A surface that mixes charge with exposed hydrophobic groups poses a chemical problem: a binder must cover the nonpolar parts while replacing the water it strips from the polar ones. This site on a MOSC domain-containing protein from Mesangiospermae is such a surface, built mostly of loops that set arginines, lysines and carboxylates beside aromatic rings. All structures and binding outcomes described here come from computation, not measurement.

Target sequence: MGGGASTTPTPSAKVSAIFIYPIKSCRGISVSHAPLIHTGFRWDRQWMVVNPHGRMYTQRVEPKLALVEVELPSEAFLENWEPTQESYMVVKAPGMQALKVCLSKQEQEVADAVTVWEWTGSAWDEGAEASQWFSDYLGKSCQLVRFNSASEVRKVDPDYVKGQHDTLFTDGYPFLLASQESLNALNEHLKEPISINRFRPNILVEGCEPFSEDIWTEIKISKFSFFGVKLCYRCKMPTINQGTGIAGPEPNEILMKTRSGEIIRPNDKNKKRVYFGQYMTWNWTEFSAERSGKIIEVGGPVYVLRKVSSSAEAAA

Starting minibinder, 67 residues: QDYDEDDLAFIIEKLFYKGDSTEELVELAKNAPSPEQKALIIKLTAYLANQYVPDKKPEIIAKLKAV

This is the structural model for those sequences.
Amino acid sequence: MGGGASTTPTPSAKVSAIFIYPIKSCRGISVSHAPLIHTGFRWDRQWMVVNPHGRMYTQRVEPKLALVEVELPSEAFLENWEPTQESYMVVKAPGMQALKVCLSKQEQEVADAVTVWEWTGSAWDEGAEASQWFSDYLGKSCQLVRFNSASEVRKVDPDYVKGQHDTLFTDGYPFLLASQESLNALNEHLKEPISINRFRPNILVEGCEPFSEDIWTEIKISKFSFFGVKLCYRCKMPTINQGTGIAGPEPNEILMKTRSGEIIRPNDKNKKRVYFGQYMTWNWTEFSAERSGKIIEVGGPVYVLRKVSSSAEAAA
Amino acid sequence: QDYDEDDLAFIIEKLFYKGDSTEELVELAKNAPSPEQKALIIKLTAYLANQYVPDKKPEIIAKLKAV
């Protein structure tokens, strides 16, 4: 630890991009800054599309979801902004008229049981217009639902975190972090370079060695600590081109050769799993009394405070 | 139980998401209520195994067909 009384440590990296995905499995929004709430970035995975039995869809089952564009008002990314009845999420997809979903909480019917992976709970049904829109788009009966934060809590897996950490309709963790250098290293081996959007991170950093995010157990961005809690296992979802919704062979062949458990985690029984990116939580309880100042920005420095010795020692 | 395709896809994908799920997949196929349901389980498992564990796909499919 550099600790001269008068010096600021040199950052290990900087934030190069921030992404928010309001609807699970749908396109993300690149933002210059994002407010932090206890479940992650405000608006992230607050909605999902479910079948008539309340079960989620993924891009693997419904790849057309990759083509759904989501817009929020620019004010939605300011601290302490609250929507009015005239504040909309706008949803667009090929062949469809735009859908407007009111952002402010309104009297809505409860969907009694919606399920994302291990978690089942109630949600707010966004109504017949949204349901019809997605049903027309997917060619099958489905609903758009919003996480019921007033009545429901989805906990991050307690085997991976200390204390209470919550999430929404995510894959179980409030943030995914990746580095530009990890993407660049992967792209050096690919016939056609791919975009980071294949991996759907919330935070992209740059200025570090490739794959060093695997070993970061605590980093600091602004005044906040983010904790690396689990390496992100990657199925072939990164093979789905986010602009077309069509799967190809890359990048999974290269990931298997360079990022499999056999290579980076030889003591794990899941030797053929491939890993790209680190799931993170943040120290939200230390800031629960603060009304403002809970934001991170593109360009912000990243300081690595704690590491493990190798990817084999990282949780997964 | 006779599941529709979307429910089966969710059930099977959840098993792959959890990791090492071959025994659960075999049990699902053994308990299929009809040959049509077994065929659908095999089809969806082949697709999702290719997404999650492509190196294990041939072994898994062979086991499902054997029940």
């Amino acid at each position: 630890m550099g600790g001269g009384a008068s010096t600021t440590p040199t950052p290990s990296a900087k934030v190069s991009a921030i992404f928010i995905y309001p609807i699970k499995s749908c396109r993300g929004i690149s933002v210059s800054h994002a407010p932090l709430i206890h479940t992650g970035f405000r608006w992230d995975r607050q909605w999902m599309v479910v079948n008539p039995h309340g079960r989620m869809y993924t891009q693997r089952v419904e790849p057309k979801l990759a083509l759904v564009e989501v817009e929020l008002p620019s004010e939605a990314f300011l601290e302490n902004w609250e929507p009015t009845q005239e504040s909309y999420m706008v949803v667009k997809a090929p062949g469809m008229q735009a859908l407007k979903v009111c952002l402010s909480k309104q009297e809505q019917e409860v969907a009694d049981a919606v399920t994302v992976w291990e978690w089942t709970g109630s949600a707010w049904d966004e109504g017949a217009e949204a349901s019809q829109w997605f049903s027309d788009y997917l060619g099958k009966s489905c609903q758009l639902v919003r996480f019921n934060s007033a009545s429901e809590v989805r906990k991050v897996d307690p085997d991976y975190v200390k204390g209470q950490h919550d999430t929404l309709f995510t894959d179980g963790y409030p943030f995914l972090l990746a580095s530009q250098e990890s993407l660049n290293a992967l792209n050096e081996h690919l016939k056609e370079p791919i975009s980071i959007n294949r991996f759907r991170p919330n935070i992209l950093v740059e200025g570090c060695e490739p794959f060093s995010e695997d070993i970061w157990t605590e980093i600091k961005i602004s005044k906040f600590s983010f904790f690396g809690v689990k390496l992100c296992y990657r199925c072939k979802m990164p093979t789905i081109n986010q602009g077309t919704g069509i799967a190809g062979p890359e990048p999974n062949e290269i990931l298997m050769k360079t990022r499999s458990g056999e290579i980076i985690r030889p003591n794990d029984k899941n030797k053929k799993r491939v890993y790209f990116g680190q799931y993170m939580t943040w120290n939200w309880t230390e800031f629960s009394a603060e009304r403002s100042g809970k934001i991170i920005e593109v360009g912000g420095p990243v300081y690595v405070l704690r590491k493990v010795s190798s990817s084999a020692e990282a949780a997964a | 139980q006779d599941y529709d395709e979307d429910d089966l896809a969710f059930i099977i994908e959840k098993l792959f998401y959890k990791g090492d799920s071959t025994e659960e997949l075999v049990e699902l196929a053994k308990n299929a209520p009809s040959p049509e349901q077994k065929a659908l389980i095999i089809k969806l498992t082949a697709y999702l195994a290719n997404q999650y564990v492509p190196d294990k796909k041939p072994e898994i499919i062979a086991k499902l067909k054997a029940v």

The starting design meets the target mainly through helices 1 and 3. It serves as the current lead until a candidate outranks it.

## Candidate 1: Q51D and D55G

Q51D with D55G ranks far lower than the current lead. Binder Q51 lies against target K236, their backbones hydrogen bonded, while binder D55 touches target K272. The candidate cannot be placed reliably. Shorter side chains may forfeit this packing, and glycine may loosen helix 4, but the effects cannot be separated.

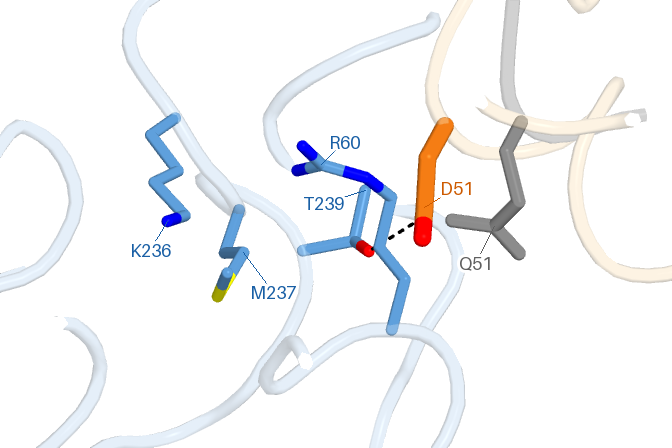
Q51D near target R60, K236 and M237, with the old side chain gray, the new one orange and target residues blue. Dashes in these pictures mark polar contacts in a single prediction; the text goes by what most predictions agree on, which may be fewer bonds.

## Candidate 2: F10Q

With F10Q, predicted binding is much weaker. The binder's phenylalanine rests against target R55, M56 and T115, and with glutamine no dependable binding mode emerges. A flexible, polar amide probably cannot replace the broad nonpolar face that covers this patch.

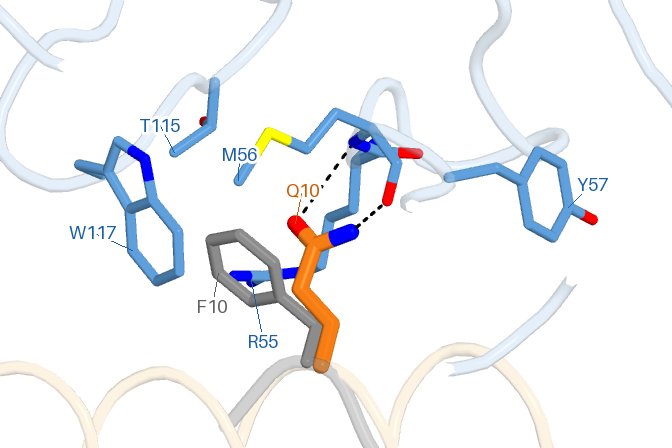
F10Q beside target R55, M56 and T115.

## Candidate 3: S21P

S21P is expected to reduce affinity. Neither residue at this binder loop position keeps contact with the target, so the interface offers no explanation, although proline could restrict the loop unfavorably.

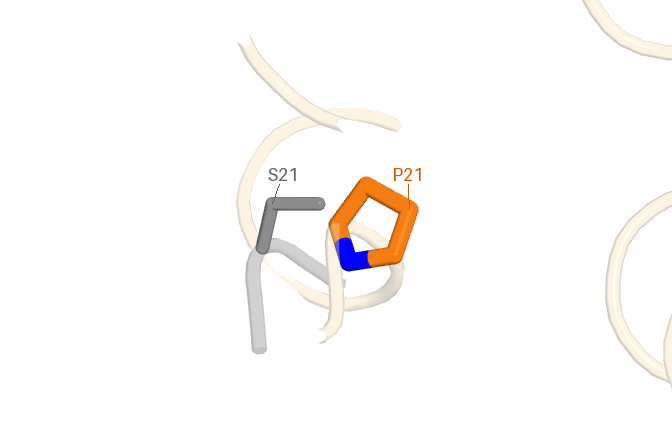
S21P, with no target residue near enough to draw.

## Candidate 4: E13S and F16V

Combining E13S and F16V greatly weakens predicted binding. Binder E13 forms a salt bridge with target R60, hydrogen bonds to target T58 and touches target W117, whereas binder F16 has no steady target partner. The candidate's placement is uncertain. Serine lacks glutamate's reach and charge, a plausible cause, though valine may also destabilize helix 1.

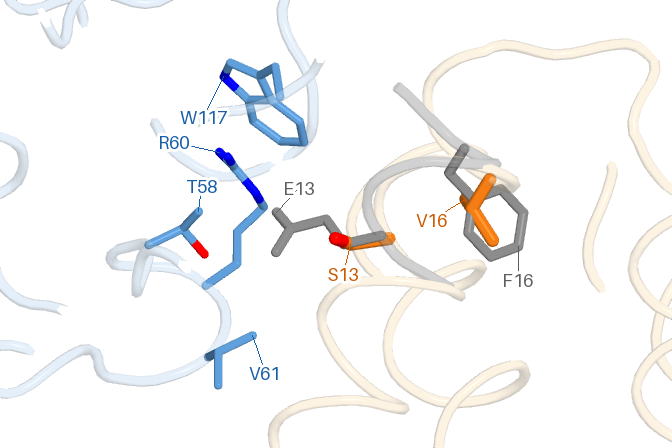
E13S and F16V, overlaid on the earlier pose, near target T58, R60 and W117.

## Candidate 5: N50F and Y52A

The candidate carrying N50F and Y52A ranks far lower. Binder N50 only grazes target K236, but binder Y52 hydrogen bonds to target R60 and nestles against it and target Y233 and C235. No reliable complex is obtained. Removing the tyrosine ring seems the likelier cause, although it is not tested alone.

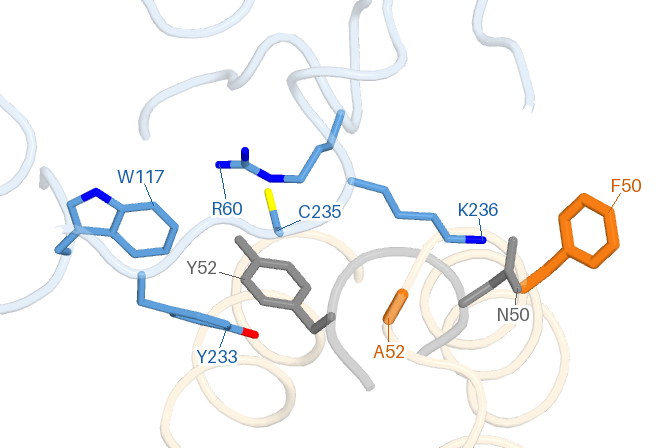
Y52A and N50F, overlaid on the earlier pose, near target R60, Y233, C235 and K236.

## Candidate 6: N50H and Q51E

Together, N50H and Q51E weaken predicted binding. Binder H50, like the asparagine, only brushes target K236. Binder E51 keeps the glutamine's contacts with that lysine, and both it and binder Y47 now lie against target R60. These added contacts do not explain the decline, though the new carboxylate forms no salt bridge to repay any lost hydration.

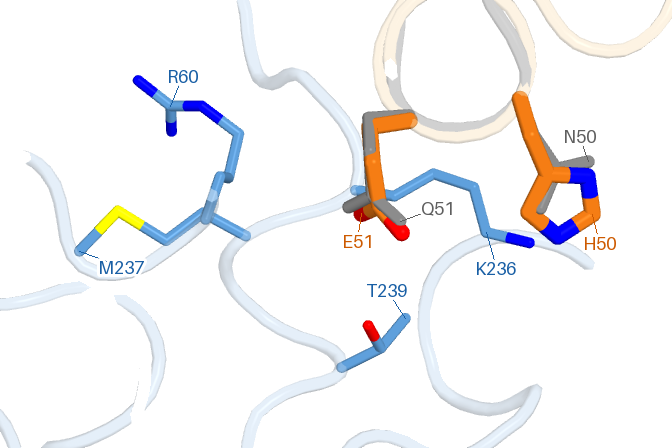
Q51E and N50H near target R60, K236 and M237.

## Candidate 7: D20P and N50S

D20P with N50S leaves the ranking essentially unchanged, and neither is kept. Binder position 20 has no lasting target contact either way, and S50 is as marginal against target K236 as the asparagine it replaces.

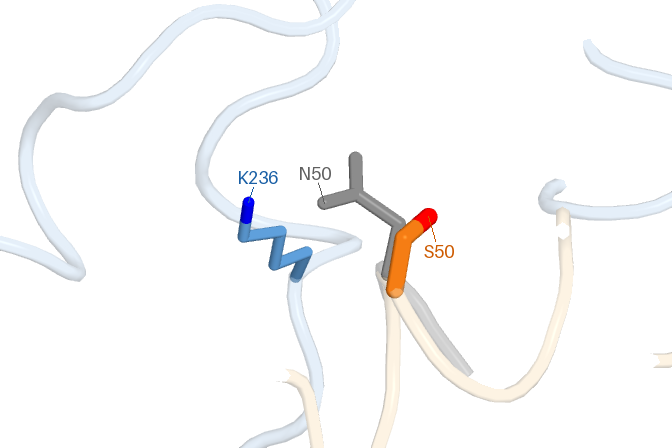
N50S beside target K236.

## Candidate 8: D7K and Y17R

The pairing of D7K and Y17R is expected to reduce affinity sharply. Binder D7 hydrogen bonds to target N51 and H53 and forms a salt bridge with target R55. Binder Y17 leans on target W117 and hydrogen bonds to the backbone of target D171. The candidate finds no convincing position, perhaps because both substitutions bring positive charge to a site already rich in it.

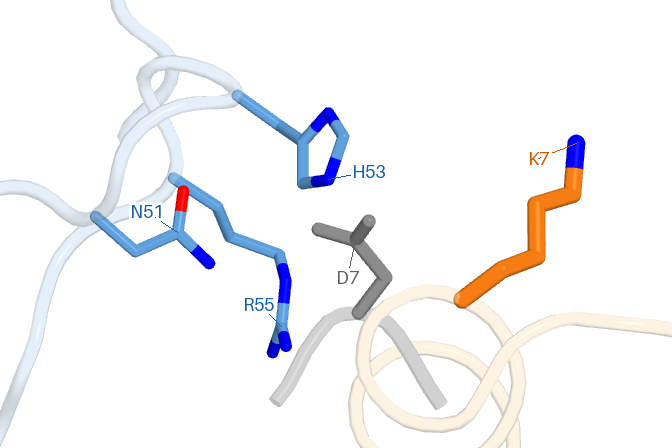
D7K near target N51, H53 and R55.

## Candidate 9: E13Q and F16A

E13Q and F16A together rank far lower, leaving no trustworthy model of the new contacts. Glutamine preserves the size of binder E13 but cannot form its salt bridge with target R60, which suggests that the charge matters. As in candidate 4, however, binder F16 changes too, and it may support the fold.

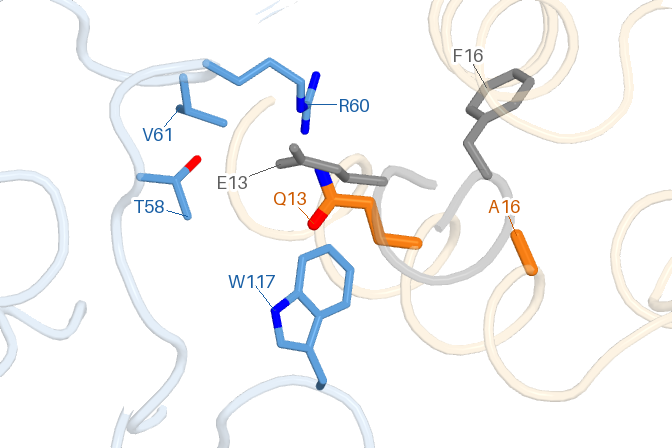
E13Q and F16A near target T58, R60, V61 and W117.

## Candidate 10: Q51M

Q51M strengthens predicted binding, and this candidate becomes the current lead. Binder M51 retains the packing and backbone hydrogen bond with target K236 and also reaches target R60. Glutamate reaches that arginine too in candidate 6, so the benefit may lie in methionine's nonpolar character, which suits the hydrocarbon stems of lysine and arginine.

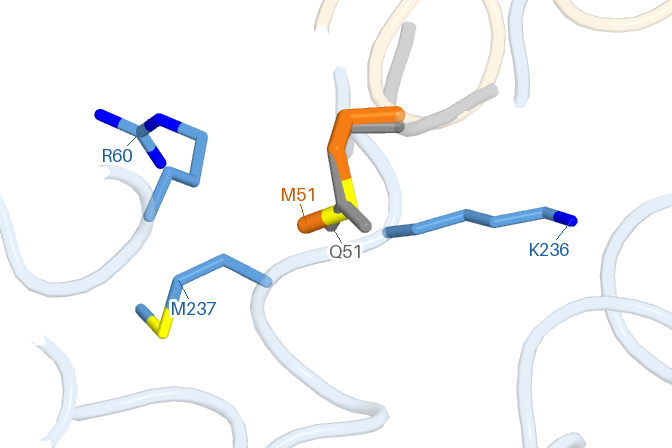
Q51M near target R60, K236 and M237.

## Candidate 11: D7H and F10H

Adding D7H and F10H makes predicted binding far weaker, and the bound arrangement is unresolved. Histidine lacks the negative charge that binder D7 offers target R55, and it is more polar than the binder's F10 ring beside target M56. Either loss could be responsible.

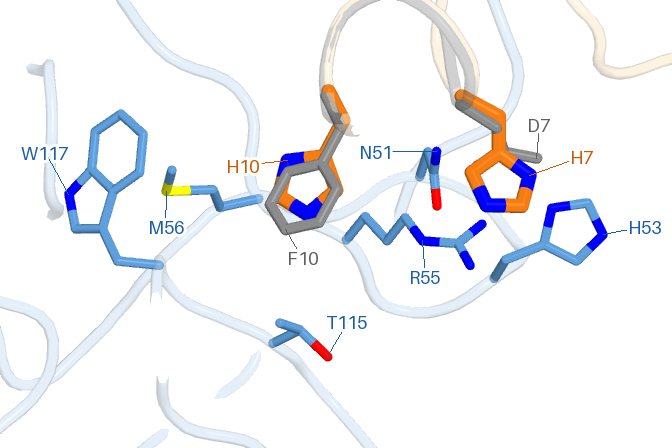
D7H and F10H, overlaid on the earlier pose, near target N51, H53, R55 and M56.

## Candidate 12: Y17W and N50D

Y17W with N50D ranks higher, and both join M51 in the current lead. Binder W17 gives up the hydrogen bond to target D171 but spans target W117 and E118. Binder D50 turns a glancing contact with target K236 into a salt bridge, while binder Y52 loses its packing against target Y233. The larger ring, the new ion pair or both may supply the gain.

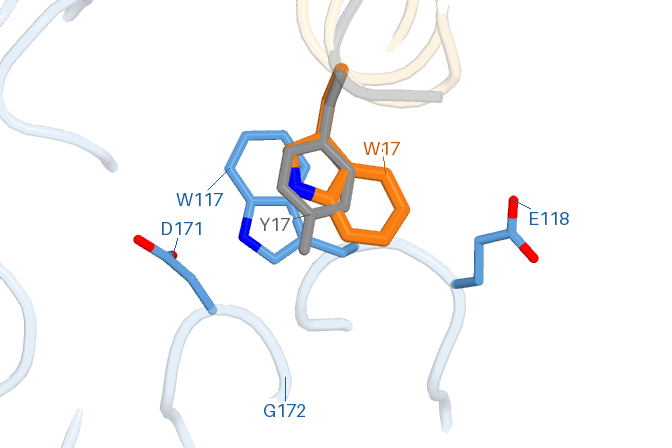
Y17W near target W117, E118 and D171.

## Candidate 13: D6I and M51Q

D6I with the reversion M51Q is expected to reduce affinity greatly. Binder I6 still touches target Y57 and K140, but loses aspartate's hydrogen bond to the former and salt bridge with the latter. Binder Q51 no longer reaches target R60. Removing a like charge near target E62 and restoring binder Y52's packing against target Y233 evidently do not compensate. Candidate 10 suggests that the reversion explains part of the loss.

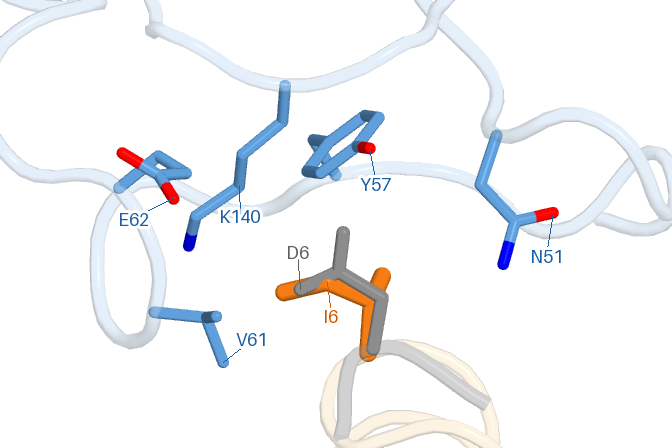
D6I near target Y57, E62 and K140.

## Candidate 14: D6H and E13W

With D6H and E13W, the candidate ranks far lower and has no well-defined place on the target. The substitutions remove the binder carboxylates that pair with target K140 and R60, respectively. Tryptophan may also be too bulky for the space between target T58 and W117.

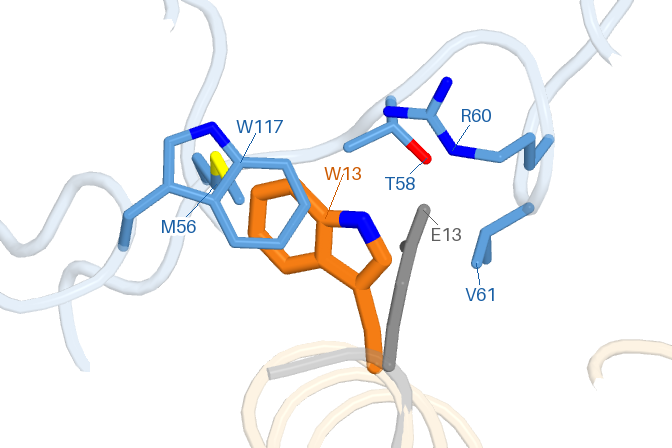
E13W, overlaid on the earlier pose, near target T58, R60 and W117.

## Candidate 15: K14F and P35E

K14F and P35E together are expected to enhance affinity, and both are carried forward. Binder K14 touches target W117, whereas F14 also meets target E118, and binder Y52 again settles against target Y233. An aromatic ring plausibly covers the tryptophan better. Binder position 35 makes no steady target contact either way, but replacing proline could help helix 3, so the credit remains unassigned.

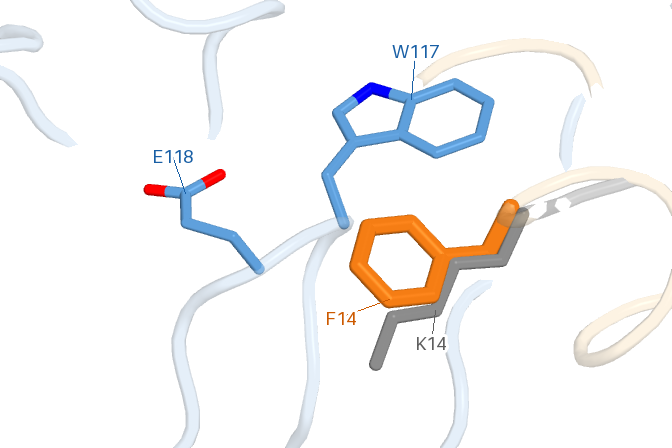
K14F beside target W117 and E118.

## Candidate 16: D2N

After D2N, predicted binding is about the same, and the current lead stands. Neither side chain at this binder loop position engages the target consistently, which fits the neutral result.

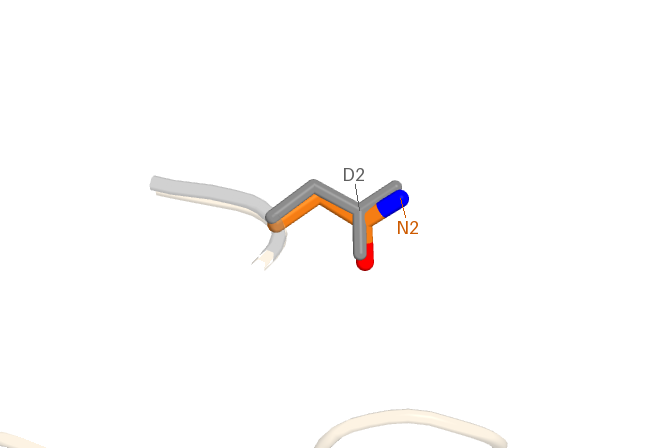
D2N, with no target residue close enough to show.

## The resulting design and its interface

The best design overall is candidate 15, which carries K14F, Y17W, P35E, N50D and Q51M. It ranks far higher than the start, and its interface is predicted with confidence.

Final sequence: QDYDEDDLAFIIEFLFWKGDSTEELVELAKNAPSEEQKALIIKLTAYLADMYVPDKKPEIIAKLKAV

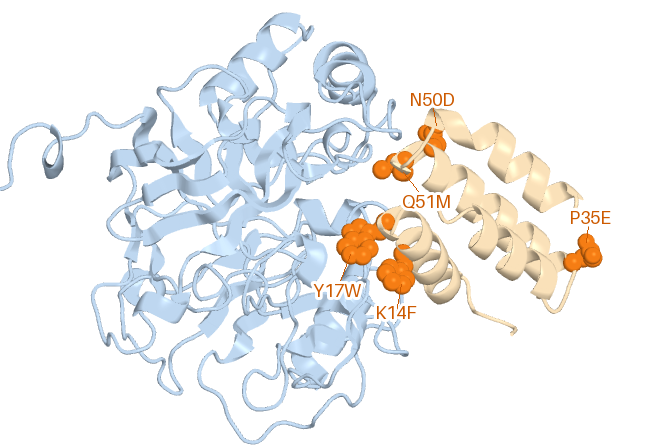
The final complex, with the target pale blue, the binder pale orange and side chains that differ from the start as orange spheres.

On binder helix 1, the predictions favor carboxylates at positions 6, 7 and 13, paired with target K140, R55 and R60 and reinforced by hydrogen bonds. They also favor phenylalanine at 10, against target R55, M56 and T115, and aromatic rings at 14 and 17 around target W117. On binder helix 3, they favor aspartate at 50 for target K236, methionine at 51 against target R60 and K236, and tyrosine at 52 against target R60, Y233 and C235.

Among these positions, only 10 and 51 are tested by single substitutions, so the other preferences are inferred from pairs. With that caveat, the predictions argue against neutralizing or reversing the interface acids of helix 1, replacing contacting aromatics with small or more polar side chains, and placing proline at binder position 21.